The target is the 8-oxo-dGTP pyrophosphatase MutT (NUDIX family) from Actinomycetes.

Target sequence: MSDDFTATLPRKRMAAGVLLSDGRDRVLLVEPTYKPYWEIPGGTVEAGESPHAAAVREIEEELGLPVRPGRLLVTDWVPPRPDRTEGLMLVFDGGILTPEQAARIRLPADELRSWAWCDEPEAGERLPELLARRLAAAVRARDRGTAAYLENGFDLEEQPC

Starting minibinder sequence: SELARRGREYFDFQVGRIKRAIKQARRGKPGAEARLREVLDEYADGMRPYMTPDERAQSAAAQRQGNRAVIDFFLDSVWPRLRAELQ

Backbone model:
Amino acid sequence: MSDDFTATLPRKRMAAGVLLSDGRDRVLLVEPTYKPYWEIPGGTVEAGESPHAAAVREIEEELGLPVRPGRLLVTDWVPPRPDRTEGLMLVFDGGILTPEQAARIRLPADELRSWAWCDEPEAGERLPELLARRLAAAVRARDRGTAAYLENGFDLEEQPC
Amino acid sequence: SELARRGREYFDFQVGRIKRAIKQARRGKPGAEARLREVLDEYADGMRPYMTPDERAQSAAAQRQGNRAVIDFFLDSVWPRLRAELQ
């Protein structure tokens, strides 16, 4: 009945990223092997998987760490383009990694080339503008104890560029 | 450069497909390695308008060598040139 009906409703893609900090105002970014831009660690939410479960799985896959993220910091609606559908990109608070945890990071070499602790200027140099805006909003939300809703990386009170 | 901008847009469009194909191949799903090759071949073919003649020849050679060679060629040779042509 309603479940059958819901299969006909429009769909949006989802991804889950995780904000990880060293406690010194730096965040963990990863360098993929398949594109020149860096990323916030995370990935696609699979069918039947909650966004939080995807965050846990992706951190295990990408960093080799059993991190359990906390609360949601950002929901970012990414508009459709001619070559891709719209999506909801989420960022969860992964908290602070200790030096011992960071020393245990293992990257899947076929997927990730490197990782780094990045301060705000370094993140801006490595990330595409959309991801840089999303990251900045996630950091602010964490620091203020809030959550942010974005569209194309912009807060609703900001004008589209 | 309009050509470099279009090449970047095409790359950004394909990055999600490449990422997913790499993850499926790493997970060992049946047919995943062949699918990764198909995705990378389509990517390389679609990038041809944005490559120099020398790069096109090198791309074809990389496709014969394997999936890793294709990825490395685009990251190490084509992308830096396109980036340098953007503003």

All structures and outcomes described here come from computational prediction, not from measurement.

## Step 1: F11Q

The predicted affinity with F11Q trails that of the starting design, which remains the incumbent. In helix 1 of the binder, F11 rests against target K35 and P36. With glutamine there, the binder cannot be placed reliably on the target. A polar amide is probably a poor partner for a proline ring and the hydrocarbon stem of a lysine.

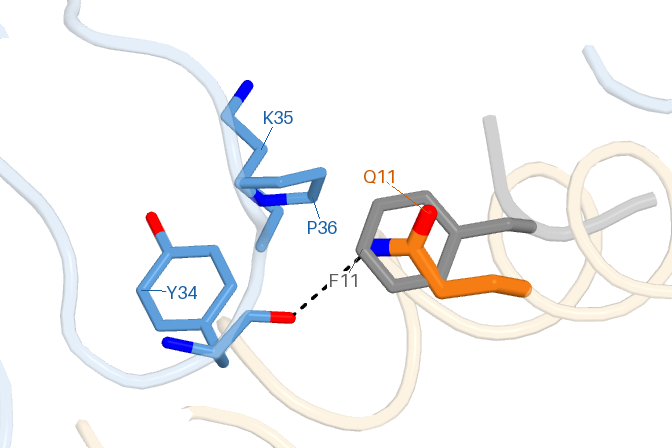
F11Q, with the old side chain in gray, the new one in orange and target Y34, K35 and P36 in blue. Only one of the repeated predictions is pictured each time, with dashes for its possible hydrogen bonds; a bond that most other predictions lack is treated as absent in the text.

## Step 2: L75Y

L75Y is predicted to make a far better binder, and the variant becomes the incumbent. In helix 4, L75 lies along the target loop from T33 to P36. Tyrosine keeps contact with K35 and P36, reaches target R113 and forms a hydrogen bond to target E31. The gain plausibly comes from a longer side chain that combines a nonpolar surface with a hydroxyl group.

Nearby, binder D72 gains a salt bridge to target R113, binder R68 a hydrogen bond to the backbone of target A109, and binder R83 a contact with target P36, although helix 1 loses some contact with target D110 and E111.

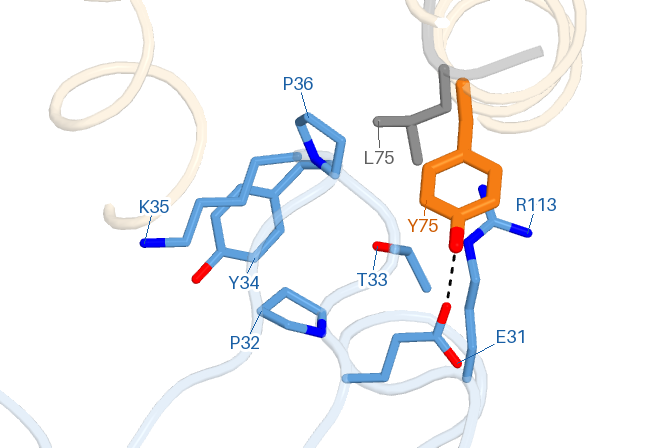
L75Y beside target E31, K35, P36 and R113.

## Step 3: R8F, R20Y and D72E

Carrying R8F, R20Y and D72E, the binder is expected to attach less firmly than the incumbent. F8 gives up the arginine's contact with target Y37 and only grazes P36. Y20 trades a salt bridge with target E46 for a hydrogen bond and rests against T44 and E46. E72 keeps its charge but loses the salt bridge to target R113, perhaps because of its extra length. The cost cannot be assigned to one substitution, and none is kept.

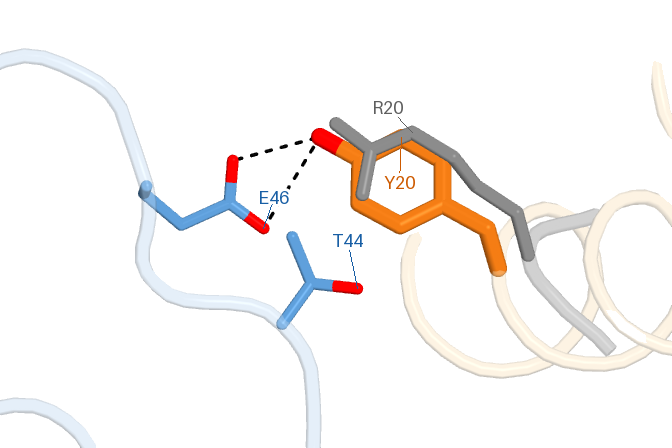
R20Y beside target T44 and E46.

## Step 4: R20H, I71M and Y75R

Modelled binding after R20H, I71M and Y75R is far weaker, so the incumbent stands. H20 loses the salt bridge to target E46, and M71 touches target Y34 instead of T33. R75 forms a hydrogen bond to the target's T33 backbone, but forfeits the one to E31 and brings a positive charge close to R113. The contacts that binder R68, D72 and R83 gained with L75Y also disappear. Repulsion may be unsettling helix 4, though the other substitutions could contribute.

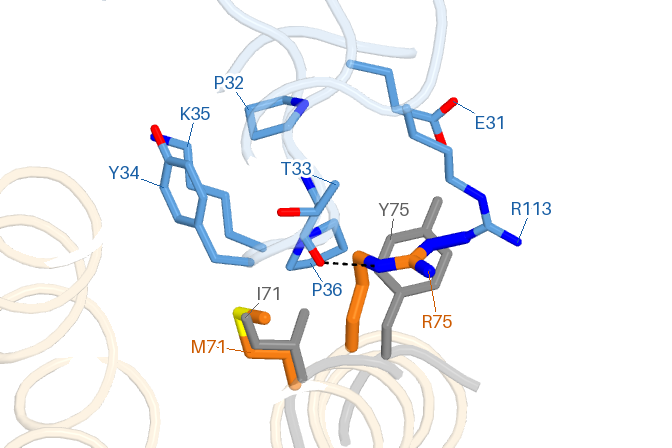
Y75R and I71M beside target E31, T33, Y34 and R113.

## Step 5: F13Y, R27H and D72S

Introduced together, F13Y, R27H and D72S severely impair predicted binding and are discarded. In the incumbent, F13 touches target D83, R27 pairs with target E46, E58 and E61, and D72 pairs with target R113. The variant has no dependable bound structure, so its contacts are unknown. A mostly neutral histidine and an uncharged serine would probably sacrifice salt bridges on both helices.

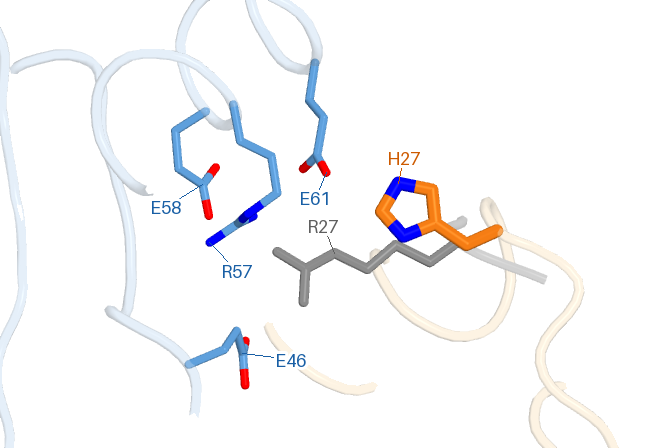
R27H beside target E46, R57, E58 and E61.

## Step 6: F11D, Y75H and W79G

The variant with F11D, Y75H and W79G shows greatly reduced binding in the prediction, and the incumbent stays. All three original aromatic side chains touch target P36, and without them the binder's position is uncertain. Aspartate puts a charge at a nonpolar contact, histidine has less reach toward target E31, and glycine removes a large ring and tends to destabilize helices. Any of these could contribute.

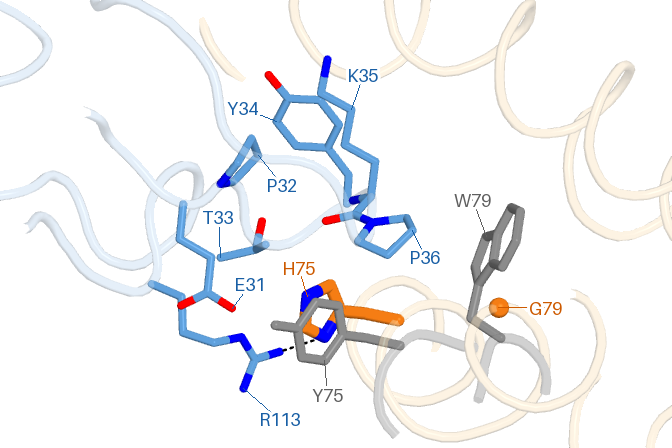
Y75H and W79G beside target E31, T33 to P36, and R113.

## Step 7: I22V, I71T and Y75A

The computed affinity with I22V, I71T and Y75A falls far below that of the incumbent, which is retained. Before the change, I22 contacts target Y34 and E111, I71 contacts target T33, and Y75 links target E31, K35, P36 and R113. Afterward, no trustworthy placement emerges. Each replacement is smaller, suggesting a cumulative loss of surface as well as the loss of the tyrosine's hydrogen bond.

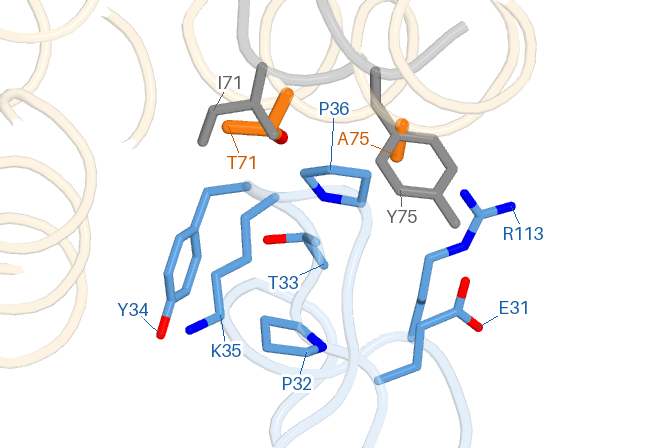
Y75A and I71T beside target E31, T33, P36 and R113.

## Step 8: R83Y

Against the incumbent, R83Y is predicted to leave a far poorer binder and is set aside. Arginine and tyrosine both lean on target P36 from helix 4, and binder R26 even gains salt bridges to target E61 and E111. These contacts do not explain the decline.

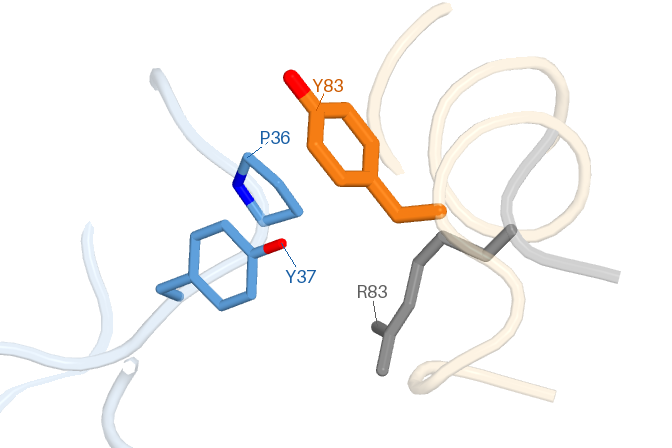
R83Y beside target P36 and Y37.

## Step 9: F13S

With F13S, the binder is expected to attach about as firmly as before, and the incumbent is unchanged. Serine preserves the phenylalanine's contact with target D83, while binder R83 slips away from target P36. The aromatic ring seems to add little beside an acidic loop residue.

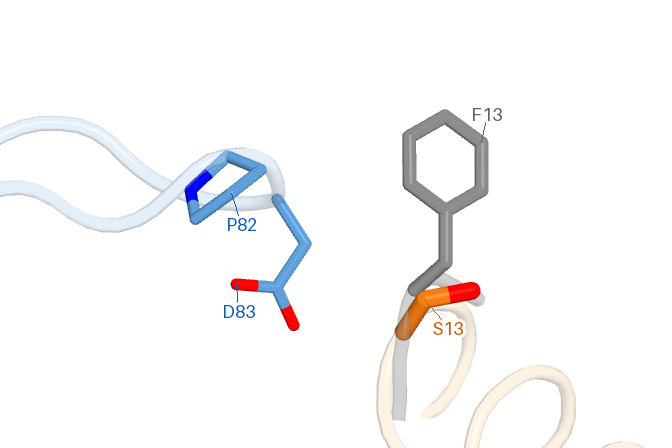
F13S beside target P82 and D83.

## Step 10: F11V, F13S and V15A

Predicted binding after F11V, F13S and V15A is stronger, and all three enter the incumbent. V11 only brushes target P36, but unlike glutamine it remains nonpolar. S13 still meets target D83, and A15 retains the valine's contacts with target Y34 and K35.

Further along helix 1, K19 gains a hydrogen bond to the backbone of target G42, I22 reaches target D110, and K23 pairs with target E61, while helix 4 cedes some contact with target K35 and P36. Smaller side chains may let helix 1 settle more favorably. Since F13S alone made little difference, F11V, V15A or the combination is the likelier cause.

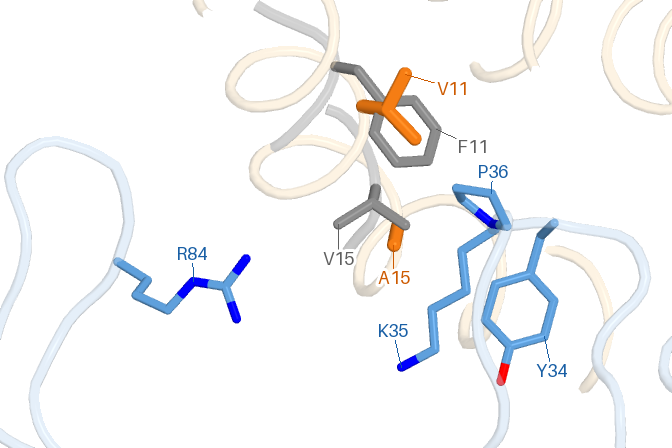
V15A and F11V beside target Y34, K35, P36 and R84.

## Step 11: R20K, K23L and R68V

When introduced into the new incumbent, R20K, K23L and R68V impair modelled binding, so they are dropped. K23 forms salt bridges with target E58, E61, E62 and E111, whereas leucine merely skims E111. K20 fails to maintain the arginine's bridge to target E46, and V68 loses the hydrogen bond to target A109. Removing a positive charge from the glutamate cluster is a likely cost, though it is not tested alone.

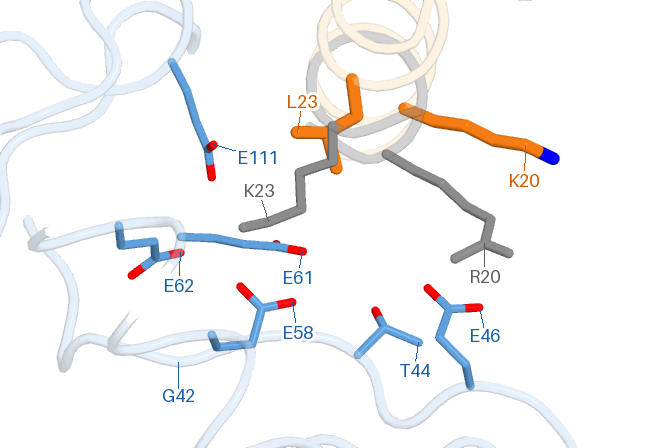
K23L and R20K beside target E46, E58, E61, E62 and E111.

## Step 12: R8F, S13Y and K19H

The variant with R8F, S13Y and K19H shows essentially unchanged predicted binding and does not replace the incumbent. Position 8 shifts from target Y37 to P36, and position 13 stays against target D83. H19 gives up the lysine's bonds to target E39 and G42, but keeps touching Y34 and forms hydrogen bonds to Y34 and E111. One set of polar contacts may compensate for the other.

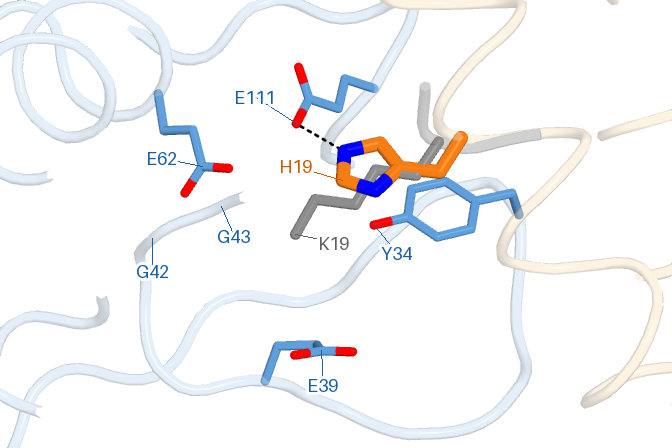
K19H beside target Y34, E39, G42 and E111.

## Step 13: W79Q

The affinity predicted for W79Q lags far behind that of the incumbent, so tryptophan stays. By now, binder W79 spans the target loop from T33 to P36. Glutamine makes only glancing contact with that stretch, and binder I22 also loses touch with target Y34. The broad indole ring appears to supply a surface that a small, flexible amide cannot.

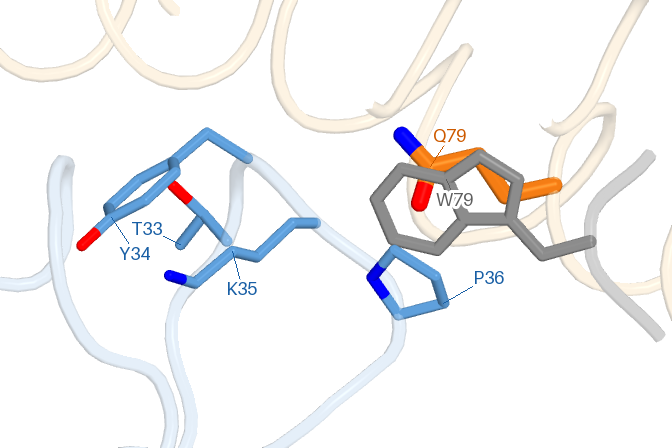
W79Q beside target T33, Y34, K35 and P36.

## Step 14: W79E

W79E is predicted to give a much poorer binder than the incumbent and is not retained. Of the target loop that tryptophan covers, glutamate touches only P36, and it forms no salt bridge with K35. A new bridge between binder D76 and target R113 is not enough to compensate. Both replacements at position 79 point to a need for a large, mostly nonpolar surface.

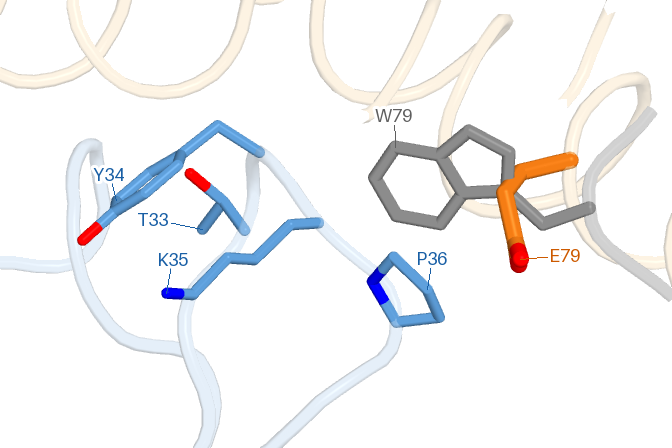
W79E beside target T33, Y34, K35 and P36.

## Step 15: R20Y, Q58R and R83Y

Carrying R20Y, Q58R and R83Y, the binder is expected to attach more firmly, and it becomes the incumbent. Y20 replaces the salt bridge to target E46 with a hydrogen bond and lies against T44 and E46. Binder position 58, in helix 3, has no lasting target contact before or after. Y83 settles against target P36, which the arginine now scarcely reaches.

Added ring surface may help, but no substitution can take sole credit. R20Y belonged to a losing set in step 3, and R83Y alone fared badly in step 8, so their value probably depends on the surrounding sequence.

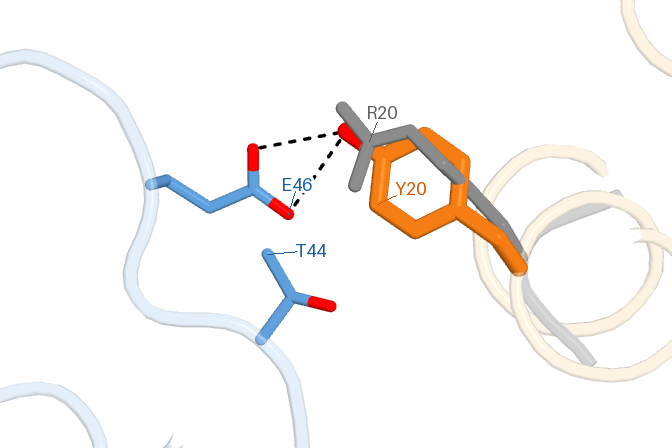
R20Y beside target T44 and E46.

## Step 16: I71H

Computed binding after I71H is about the same, and the incumbent keeps isoleucine. Histidine retains the contact with target T33, adds one with Y34, and forms backbone hydrogen bonds with T33 and R113. Meanwhile binder Y75 loses its hydrogen bond to target E31, so gains and losses may cancel.

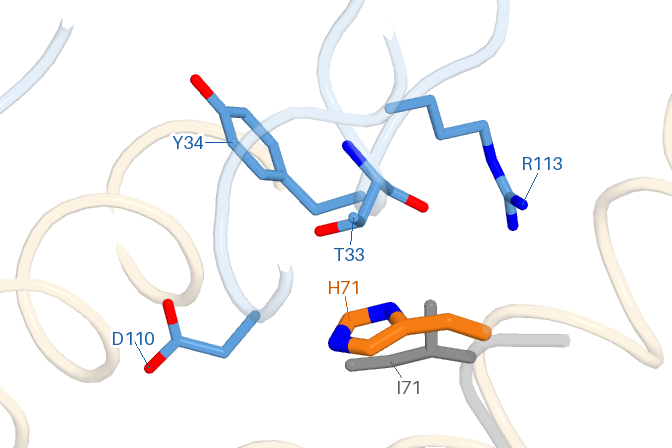
I71H beside target T33, Y34, D110 and R113.

## The resulting design

The best design is the incumbent from step 15. It carries F11V, F13S, V15A, R20Y, Q58R, L75Y and R83Y, and is predicted to bind far better than the starting design.

Final sequence: SELARRGREYVDSQAGRIKYAIKQARRGKPGAEARLREVLDEYADGMRPYMTPDERARSAAAQRQGNRAVIDFFYDSVWPRLYAELQ

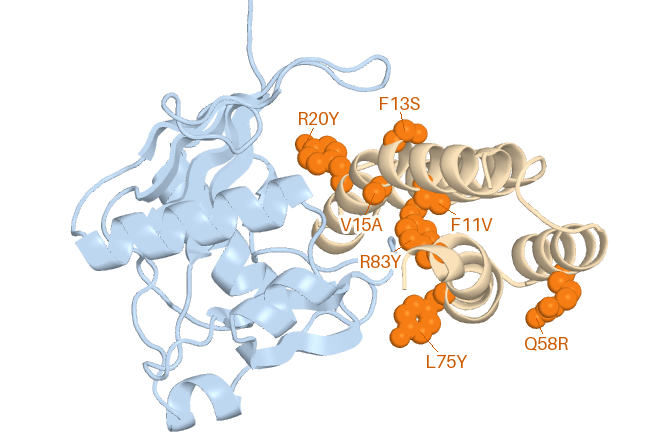
The final complex, with the target in pale blue, the binder in pale orange and the side chains that differ from the start as orange spheres.

## What the target wants from a binder

The predictions favor large aromatic side chains on binder helix 4: tyrosine at 75 to reach target E31 and R113, and tryptophan at 79 to cover target T33 to P36. Single substitutions support both. Alongside them, binder D72 pairs with target R113.

On helix 1, they favor positive side chains at 23 and 27, facing the target's glutamate cluster, though this evidence comes from combined substitutions. Binder D12 pairs with target R81 and R84, binder R26 pairs with target D110 and E111, and binder I18 touches target Y34, but these positions are untested. Small nonpolar residues suit 11 and 15 together, position 13 is permissive, and 19 and 71 appear to tolerate histidine. Tyrosines at 20 and 83 are favored only in context.

The predictions argue against polar residues at binder positions 11 and 79, small or positive residues at 75, and the removal of charge at 23, 27 or 72.